# Designing a minibinder against a molybdopterin synthase sulfur carrier subunit

The starting design is a three-helix minibinder of 84 residues, and its target is a bacterial molybdopterin synthase sulfur carrier subunit.

Target sequence: MQEDPACLPVIVKLPAALVRLFPEASRQVEIPASVATVGDAIDALDRRWPGMRDRICDTTPSIRRHMNVFVSGERATLETRLAPGAEVVVLTAISGG

Starting design: DELAEQVEDILEFLISRMLRAHQRNVPPRRIRRRIRRFIRYFIRRFRELGDEEDEEEVRQYEAILMFLYRRAIRQYIRRFGEDQ

Predicted structure:
Amino acid sequence: MQEDPACLPVIVKLPAALVRLFPEASRQVEIPASVATVGDAIDALDRRWPGMRDRICDTTPSIRRHMNVFVSGERATLETRLAPGAEVVVLTAISGG
Amino acid sequence: DELAEQVEDILEFLISRMLRAHQRNVPPRRIRRRIRRFIRYFIRRFRELGDEEDEEEVRQYEAILMFLYRRAIRQYIRRFGEDQ
């Protein structure tokens, strides 16, 4: 049985700072292909590691100003749609001082 | 420390983007242009977040990112561009 392309998991790459805060988290996480948006992927992360969503998003909700999220190399919002096998990269932004 | 972690994360991101473009047969010159745009984006974001920040910190951050850019490009050319 070959993998259906629509079943490819979404890959989330997490910054070192988040992995350090969530000991069982890894730098690269597979999320089920059923997630439709960046927000859904973040919610899936939060179900596995409670508190993860609060680190990435504010209560508006939106991605926090001190976070950068990219989907396939382009800036993303919580509403950005995810294709099967999409790569979501979460980076912390440096805030001065 | 936190700066070192962020620098490492940015480098890993840039390398990942270069590898992906290479696998899609994007010409090396276009890959360099894409990486340069990412570097400028990160610098712009730092300035936007730090409107009340020390200007010296902004300059230091820019210098670090420009160093990473040059290093990443040199490593890419050495690995994939020597035979072109």
């Amino acid at each position: 049985m070959q993998e259906d392309p629509a079943c490819l998991p979404v890959i989330v790459k997490l910054p070192a700072a988040l992995v350090r805060l969530f000991p069982e988290a890894s730098r690269q996480v597979e999320i089920p292909a059923s997630v439709a948006t960046v927000g859904d992927a973040i919610d899936a992360l939060d179900r596995r590691w409670p508190g993860m969503r609060d680190r990435i998003c504010d209560t508006t909700p939106s991605i926090r100003r001190h976070m950068n999220v990219f989907v396939s190399g382009e800036r993303a919002t919580l509403e950005t749609r995810l294709a099967p096998g999409a790569e979501v990269v979460v980076l912390t932004a440096i805030s001065g001082g | 420390d936190e700066l070192a972690e962020q620098v490492e994360d940015i480098l890993e991101f840039l390398i990942s983007r270069m590898l992906r473009a290479h696998q899609r047969n994007v010409p090396p010159r276009r890959i360099r242009r894409r990486i340069r745009r990412f570097i400028r984006y990160f610098i712009r974001r730092f300035r936007e977040l730090g409107d009340e920040e020390d200007e010296e910190e902004v300059r230091q951050y820019e210098a670090i990112l420009m160093f990473l850019y040059r290093r990443a490009i040199r490593q890419y050319i050495r690995r994939f561009g020597e035979d072109q």

The binder's first helix lays Phe13 against the target's Phe70, Val89 and Leu91, with salt bridges on either side. Its second helix covers the target's Asn68 and Phe70, and all three helices meet Ile94 in the target's C-terminal tail.

All structures and outcomes here come from a prediction model, not from measurement, and real binding may differ. Each candidate edits the baseline, meaning the best binder so far, and is compared with it.

## Candidate 1

Problem: Will aspartate in place of Glu5 and glycine in place of Tyr61 let the binder engage the target more strongly?

Solution: Yes, the prediction is stronger engagement. Asp5, though shorter, still lies against the target's Ala16 and pairs with its Arg20. Gly61 gives up the third helix's tyrosine contact with target Ile94, while binder Gln6 picks up target Thr92. These contacts do not clearly explain the gain. Both edits enter the baseline.

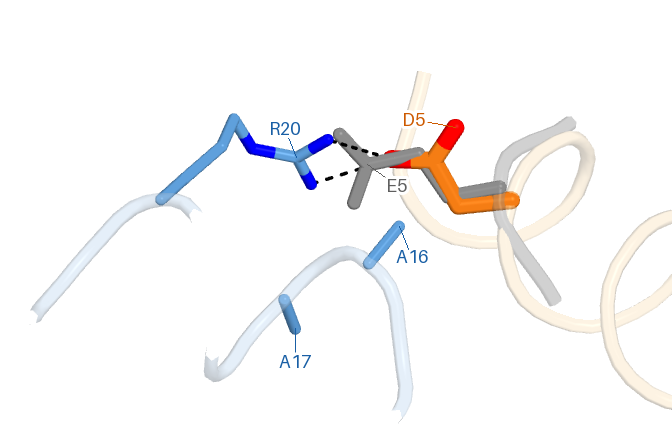
Aspartate in place of Glu5 near target Ala16, Ala17 and Arg20, with the old side chain gray, the new one orange and the target's residues blue. These views use one predicted model apiece and draw its polar contacts as dashes; the discussion ignores those that don't recur across predictions.

## Candidate 2

Problem: Is a variant with methionine in place of Gln6 and glutamine in place of Leu49 worth pursuing for binding?

Solution: No, it is predicted to bind far worse, and no reliable complex emerges. In the baseline, Gln6 meets target Thr92 and Ile94, and Leu49 rests against target Arg65, His66 and Ser95. A polar amide may replace leucine's nonpolar surface poorly, though either edit could be responsible.

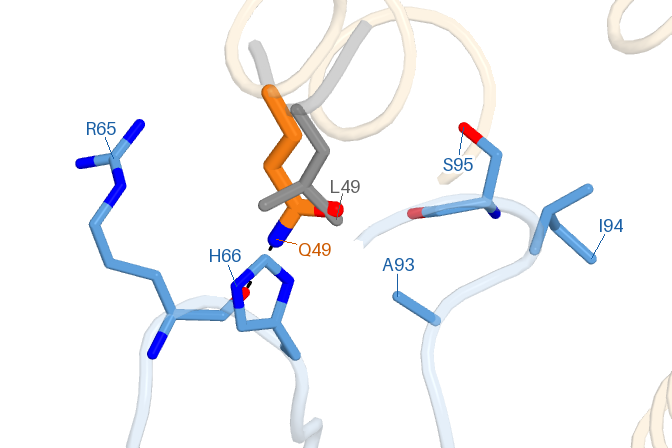
Glutamine in place of Leu49, with target Arg65, His66 and Ser95.

## Candidate 3

Problem: Would tyrosine in place of Arg37, glutamine in place of Tyr41 and tyrosine in place of Leu49 likely compromise the binder's hold?

Solution: Yes, severely; the model cannot place the binder with confidence. Arg37 has no regular partner, but the Tyr41 ring covers target Asn68, Phe70 and Arg75. Losing that ring, or crowding the site of Leu49, could unseat the second helix.

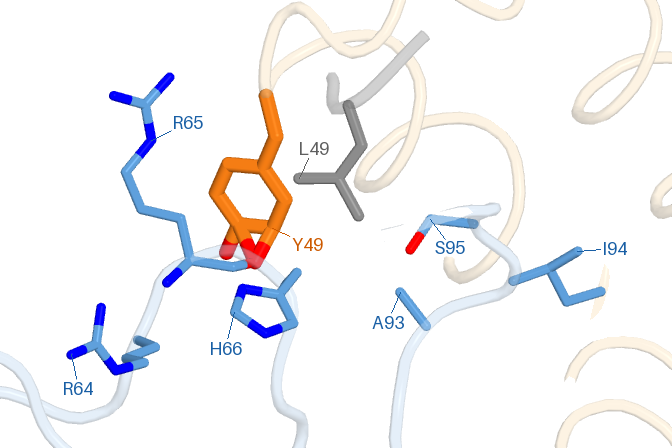
Tyrosine in place of Leu49, with target Arg65, His66 and Ala93.

## Candidate 4

Problem: Valine in place of Asp9 and valine in place of Ile64 would impair recognition of the target. True?

Solution: True, predicted recognition is badly impaired, leaving no dependable binding geometry. Asp9 contacts target Pro15, hydrogen-bonds to the backbone of target Ala16 and pairs with target Arg27. Valine can make neither polar interaction. Since binder Ile64 only grazes target Ile94, the lost carboxylate is the likelier cause.

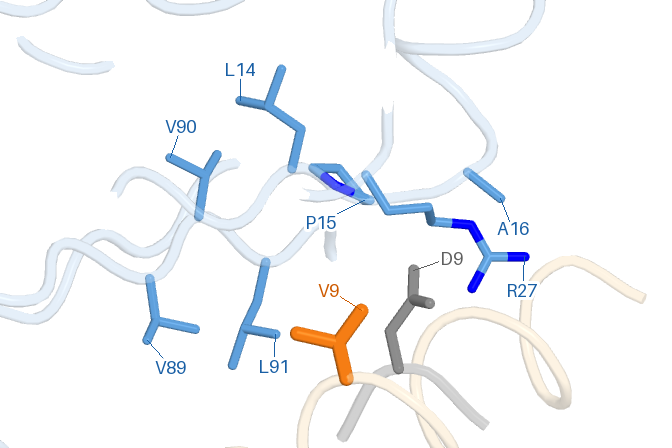
Valine in place of Asp9, with target Pro15, Ala16 and Arg27.

## Candidate 5

Problem: True or false: a variant with threonine in place of Leu3 and phenylalanine in place of Tyr41 would outbind the baseline.

Solution: False, the two are predicted to roughly tie. Phe41 loses the hydrogen bond to target Asn68 but still covers that residue and target Phe70 and Arg75, suggesting that the ring matters more than the hydroxyl. Thr3 gives up only a marginal contact with target Ile94. Neither edit is kept.

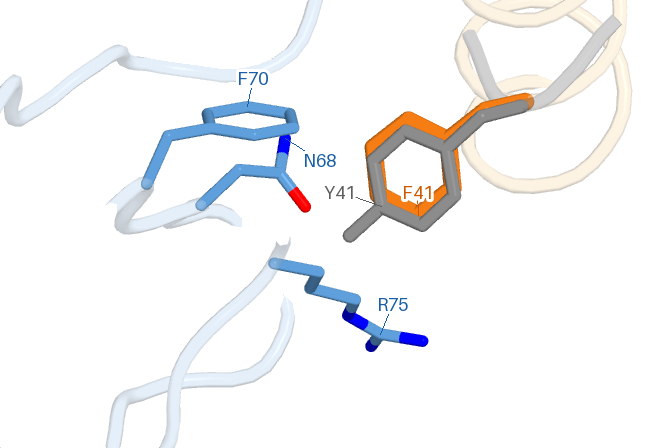
Phenylalanine in place of Tyr41, with target Asn68, Phe70 and Arg75.

## Candidate 6

Problem: Will threonine in place of Phe38 and phenylalanine in place of Arg45 let the binder engage the target more strongly?

Solution: No, engagement is expected to be far weaker, and the modelled placement becomes uncertain. Threonine is small for the space Phe38 fills against target Phe70 and Gly73. Phenylalanine cannot supply the hydrogen bonds Arg45 makes to target Asn68 and the target's Arg65 backbone. Either loss may contribute.

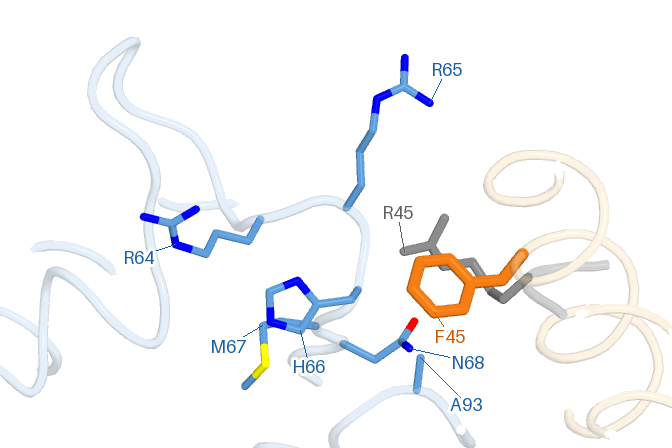
Phenylalanine in place of Arg45, with target Arg65 and Asn68.

## Candidate 7

Problem: Is a variant with isoleucine in place of Gln6 and tyrosine in place of Phe46 worth pursuing for binding?

Solution: Yes, it is predicted to bind better. Ile6 meets the same target residues, Thr92 and Ile94, with a wholly nonpolar side chain. Tyr46 keeps target Ile94 and Ser95 and also reaches Gly96. Together they plausibly fit the tail more closely, and both join the baseline.

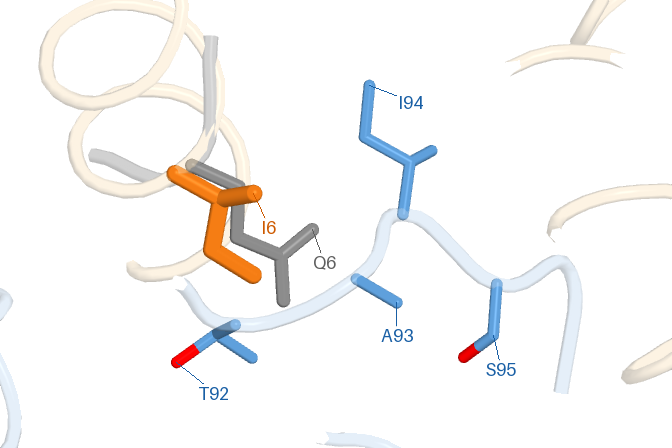
Isoleucine in place of Gln6, with target Thr92 and Ile94.

## Candidate 8

Problem: Would tyrosine in place of Arg45 and lysine in place of Glu57 likely compromise the binder's hold?

Solution: Yes, the predicted hold is much weaker. Tyr45 hydrogen-bonds to the target backbone at Arg65 and Met67 and gains packing, but loses the hydrogen bond to target Asn68. Lys57 reverses a charge and only brushes target Gly96, where glutamate packed, and binder Leu49 loses target Ser95. Extra contacts need not mean a better fit.

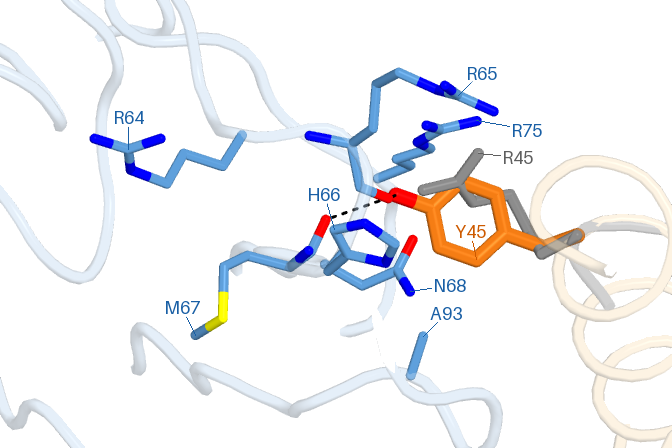
Tyrosine in place of Arg45, with target Arg65, Met67, Asn68 and Ala93.

## Candidate 9

Problem: Aspartate in place of Glu12 and tyrosine in place of Arg45 would impair recognition of the target. True?

Solution: True, predicted recognition falls sharply, with no trustworthy complex. Aspartate may be too short to keep the salt bridge from Glu12 to target Arg27. Aromatic rings at binder position 45 have also repeatedly accompanied large losses, so that polar site may suit them poorly, although they always come with another edit.

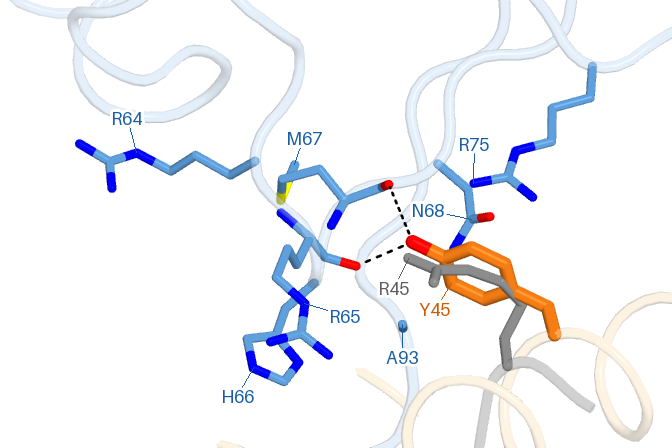
Tyrosine in place of Arg45, with target Arg65, His66 and Asn68.

## Candidate 10

Problem: True or false: a variant with glutamate in place of Asp9, tyrosine in place of Phe13 and phenylalanine in place of Tyr46 would outbind the baseline.

Solution: False, it is predicted to underperform badly. Glu9 keeps the bond to the target's Ala16 backbone but loses the salt bridge to target Arg27. Tyr13 brings a hydroxyl to a nonpolar patch. Both rings retain their partners, yet binder Asp5, Phe38 and Phe42 each lose a contact, suggesting a slightly displaced interface.

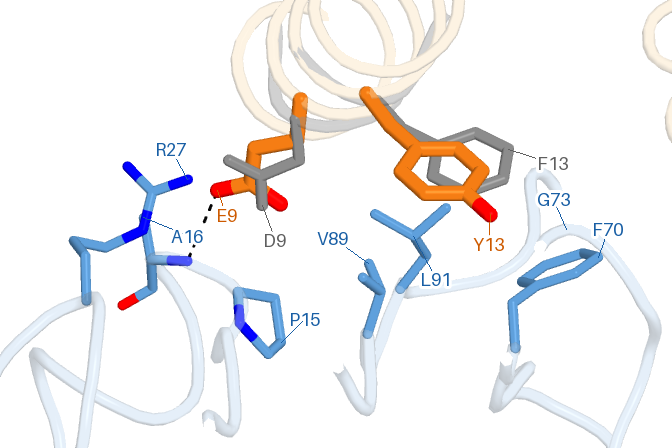
Glutamate in place of Asp9 and tyrosine in place of Phe13, with target Ala16, Arg27, Phe70 and Leu91.

## Candidate 11

Problem: Will glutamine in place of Phe38 and glutamate in place of Arg44 let the binder engage the target more strongly?

Solution: No, less strongly, according to the model. Glu44 removes a positive charge near target Arg75 but finds no steady partner. Gln38 keeps target Phe70 and loses Gly73, so poorer packing may outweigh any electrostatic relief.

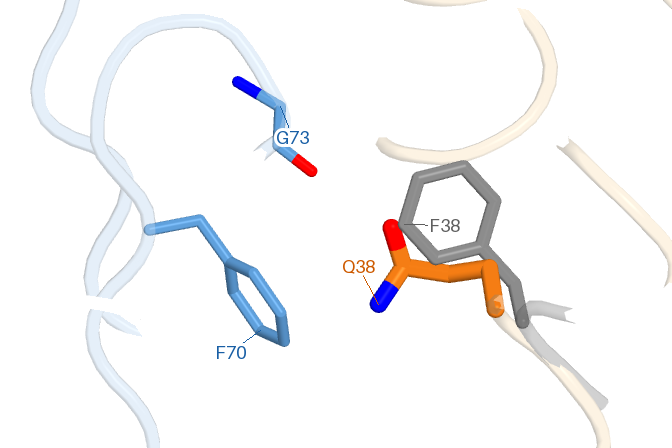
Glutamine in place of Phe38, with target Phe70 and Gly73.

## Candidate 12

Problem: Is a variant with phenylalanine in place of Leu3, isoleucine in place of the binder's Arg20 and glutamine in place of Arg45 worth pursuing for binding?

Solution: Yes, predicted binding improves. Gln45 preserves the hydrogen bonds to target Asn68 and the target's Arg65 backbone, adds packing on target Ala93, and removes a positive charge beside an arginine-rich surface. Phe3 and Ile20 remain marginal, while binder Phe42 loses target Leu91. Glutamine is a plausible but unproven source of the gain. All three edits are carried forward.

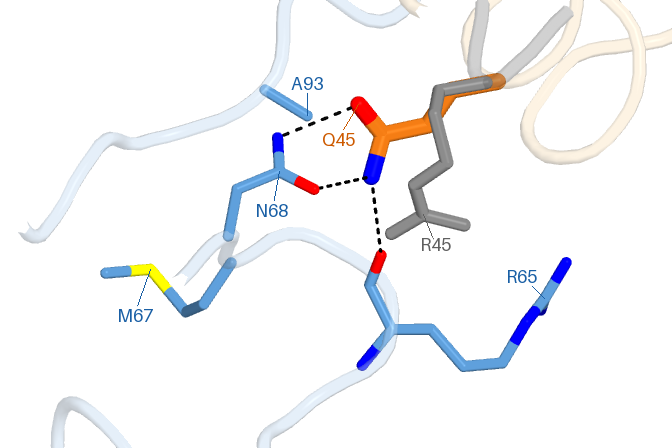
Glutamine in place of Arg45, with target Arg65, Asn68 and Ala93.

## Candidate 13

Problem: Would tyrosine in place of Glu2, tryptophan in place of Phe38 and threonine in place of Glu57 likely compromise the binder's hold?

Solution: Yes, the modelled hold weakens greatly. Tyr2 gains packing on target Ala17, but Trp38 loses target Phe70, keeping only Gly73, and Thr57 scarcely reaches target Gly96. The site at 38 may need phenylalanine's shape as well as an aromatic ring.

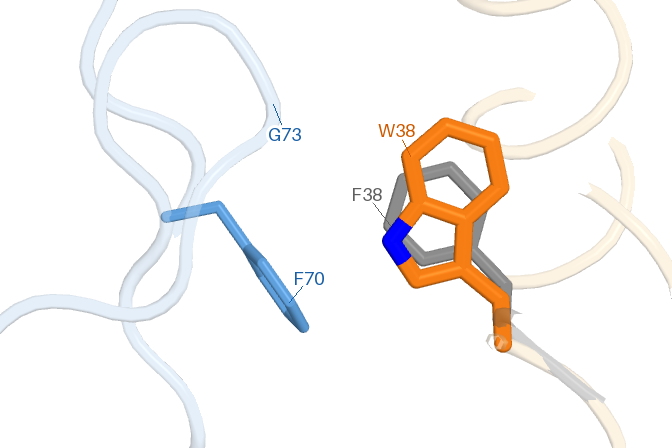
Tryptophan in place of Phe38, with target Phe70 and Gly73.

## Candidate 14

Problem: Arginine in place of Ser16 and phenylalanine in place of Tyr41 would impair recognition of the target. True?

Solution: Not true; predicted recognition stays about level. Arg16 gains a salt bridge to target Glu87 but approaches the positive target Lys13, and these effects may cancel. Phe41 loses the bond to target Asn68 and, this time, packing on target Phe70. Binder Gln45 also loses its bond to the target backbone. The baseline stands.

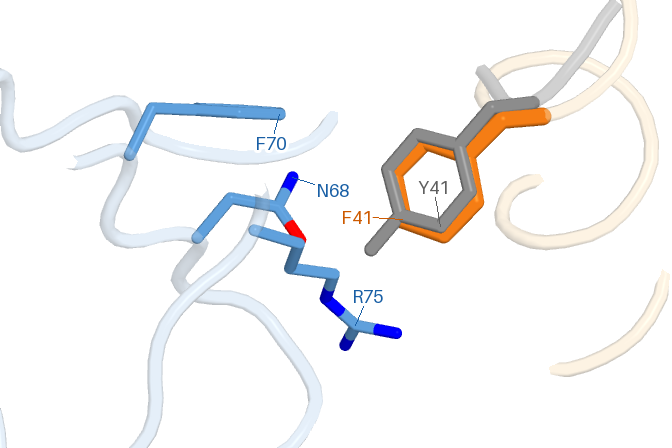
Phenylalanine in place of Tyr41, with target Asn68, Phe70 and Arg75.

## Candidate 15

Problem: True or false: a variant with leucine in place of Phe42 and leucine in place of Asp54 would outbind the baseline.

Solution: False, it is expected to fall far behind. Leu42 loses target Phe70 and only skims Asn68, while binder Phe38 and Tyr46 each shed a contact. Loop position 54 has no steady target partner either way, which points to the missing ring, though an effect on folding remains possible.

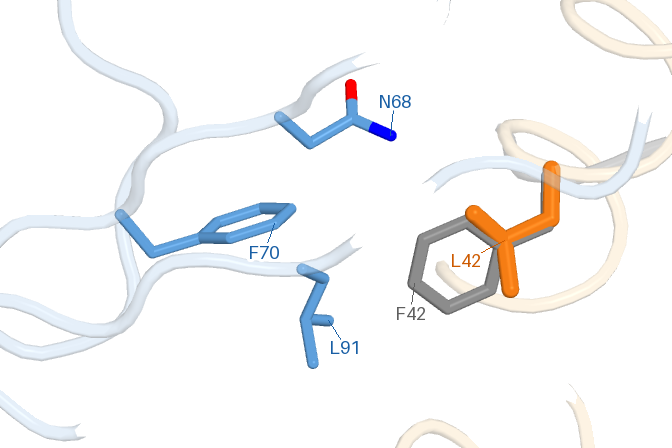
Leucine in place of Phe42, with target Asn68, Phe70 and Leu91.

## Candidate 16

Problem: Will arginine in place of Ser16, asparagine in place of Phe38 and leucine in place of Ala72 let the binder engage the target more strongly?

Solution: No, the prediction is weaker engagement. Arg16 again pairs with target Glu87 near Lys13, and Leu72 stays off the interface. Asn38 lets go of both target Phe70 and Gly73. Binder Phe13 picks up target Gly73, apparently without making up for that loss.

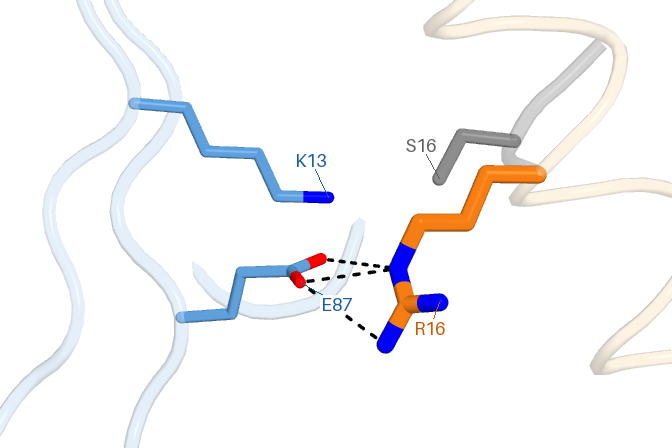
Arginine in place of Ser16, with target Lys13 and Glu87.

## Candidate 17

Problem: Is a variant with leucine in place of Glu2, phenylalanine in place of Ile6 and tyrosine in place of Ile10 worth pursuing for binding?

Solution: No, it is predicted to bind worse. Leu2 stays peripheral, and Phe6 loses target Thr92. Tyr10 trades target Ile94 for packing on Leu91 and Thr92, with hydrogen bonds to Asn68 and the Thr92 backbone. Binder Tyr41 meanwhile stops packing on target Asn68, so the new rings may disturb an already close fit.

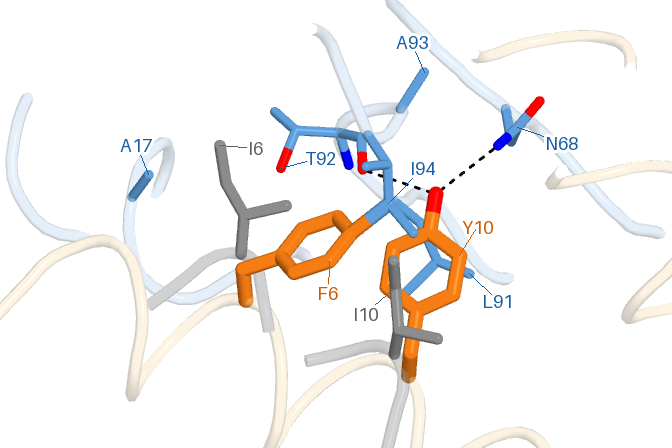
Tyrosine in place of Ile10 and phenylalanine in place of Ile6, with target Asn68, Leu91, Thr92 and Ile94.

## Candidate 18

Problem: Would tryptophan in place of Asp5 and leucine in place of Arg17 likely compromise the binder's hold?

Solution: Yes, the computed hold loosens. Trp5 lies against target Ala17 and Arg20 but forfeits the salt bridge to that arginine. Leu17 loses both the salt bridge to target Glu87 and the hydrogen bond to the target's Ser72 backbone. Nonpolar bulk seems a poor exchange for these charged partnerships.

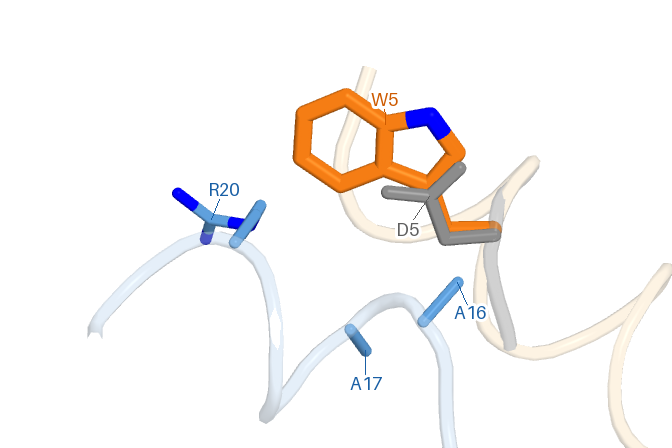
Tryptophan in place of Asp5, with target Ala16, Ala17 and Arg20.

## The resulting design and what this target wants

The best design is candidate 12, which has a confidently modelled interface and is predicted to bind far better than the start. Its accumulated edits are Phe3, Asp5, Ile6, Ile20, Gln45, Tyr46 and Gly61.

Final design: DEFADIVEDILEFLISRMLIAHQRNVPPRRIRRRIRRFIRYFIRQYRELGDEEDEEEVRQGEAILMFLYRRAIRQYIRRFGEDQ

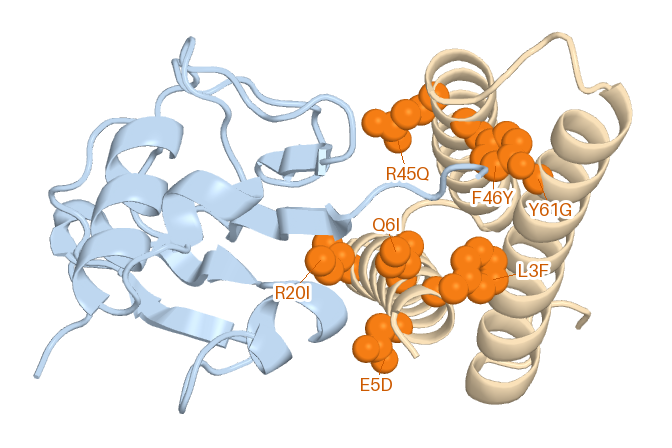
The whole final complex, with the target pale blue, the binder pale orange and side chains that differ from the start as orange spheres.

Because edits always come in groups, preferences at single positions are inferences. The predictions favor an aromatic core around target Phe70: phenylalanine at binder positions 13, 38 and 42, and tyrosine or phenylalanine at 41. Along the target's tail they favor binder Ile6, Ile10, Tyr46, Leu49 and Glu57.

Around that core they favor matched polar groups: binder Asp5 for target Arg20, binder Asp9 and Glu12 for target Arg27, and binder Arg17 for target Glu87. At binder position 45, glutamine supplies hydrogen bonds to target Asn68 and the nearby backbone without adding charge.

The predictions argue against shrinking or enlarging the core rings, putting an aromatic at 45, changing the length of the acids at 9 and 12, and trading salt bridges for nonpolar bulk.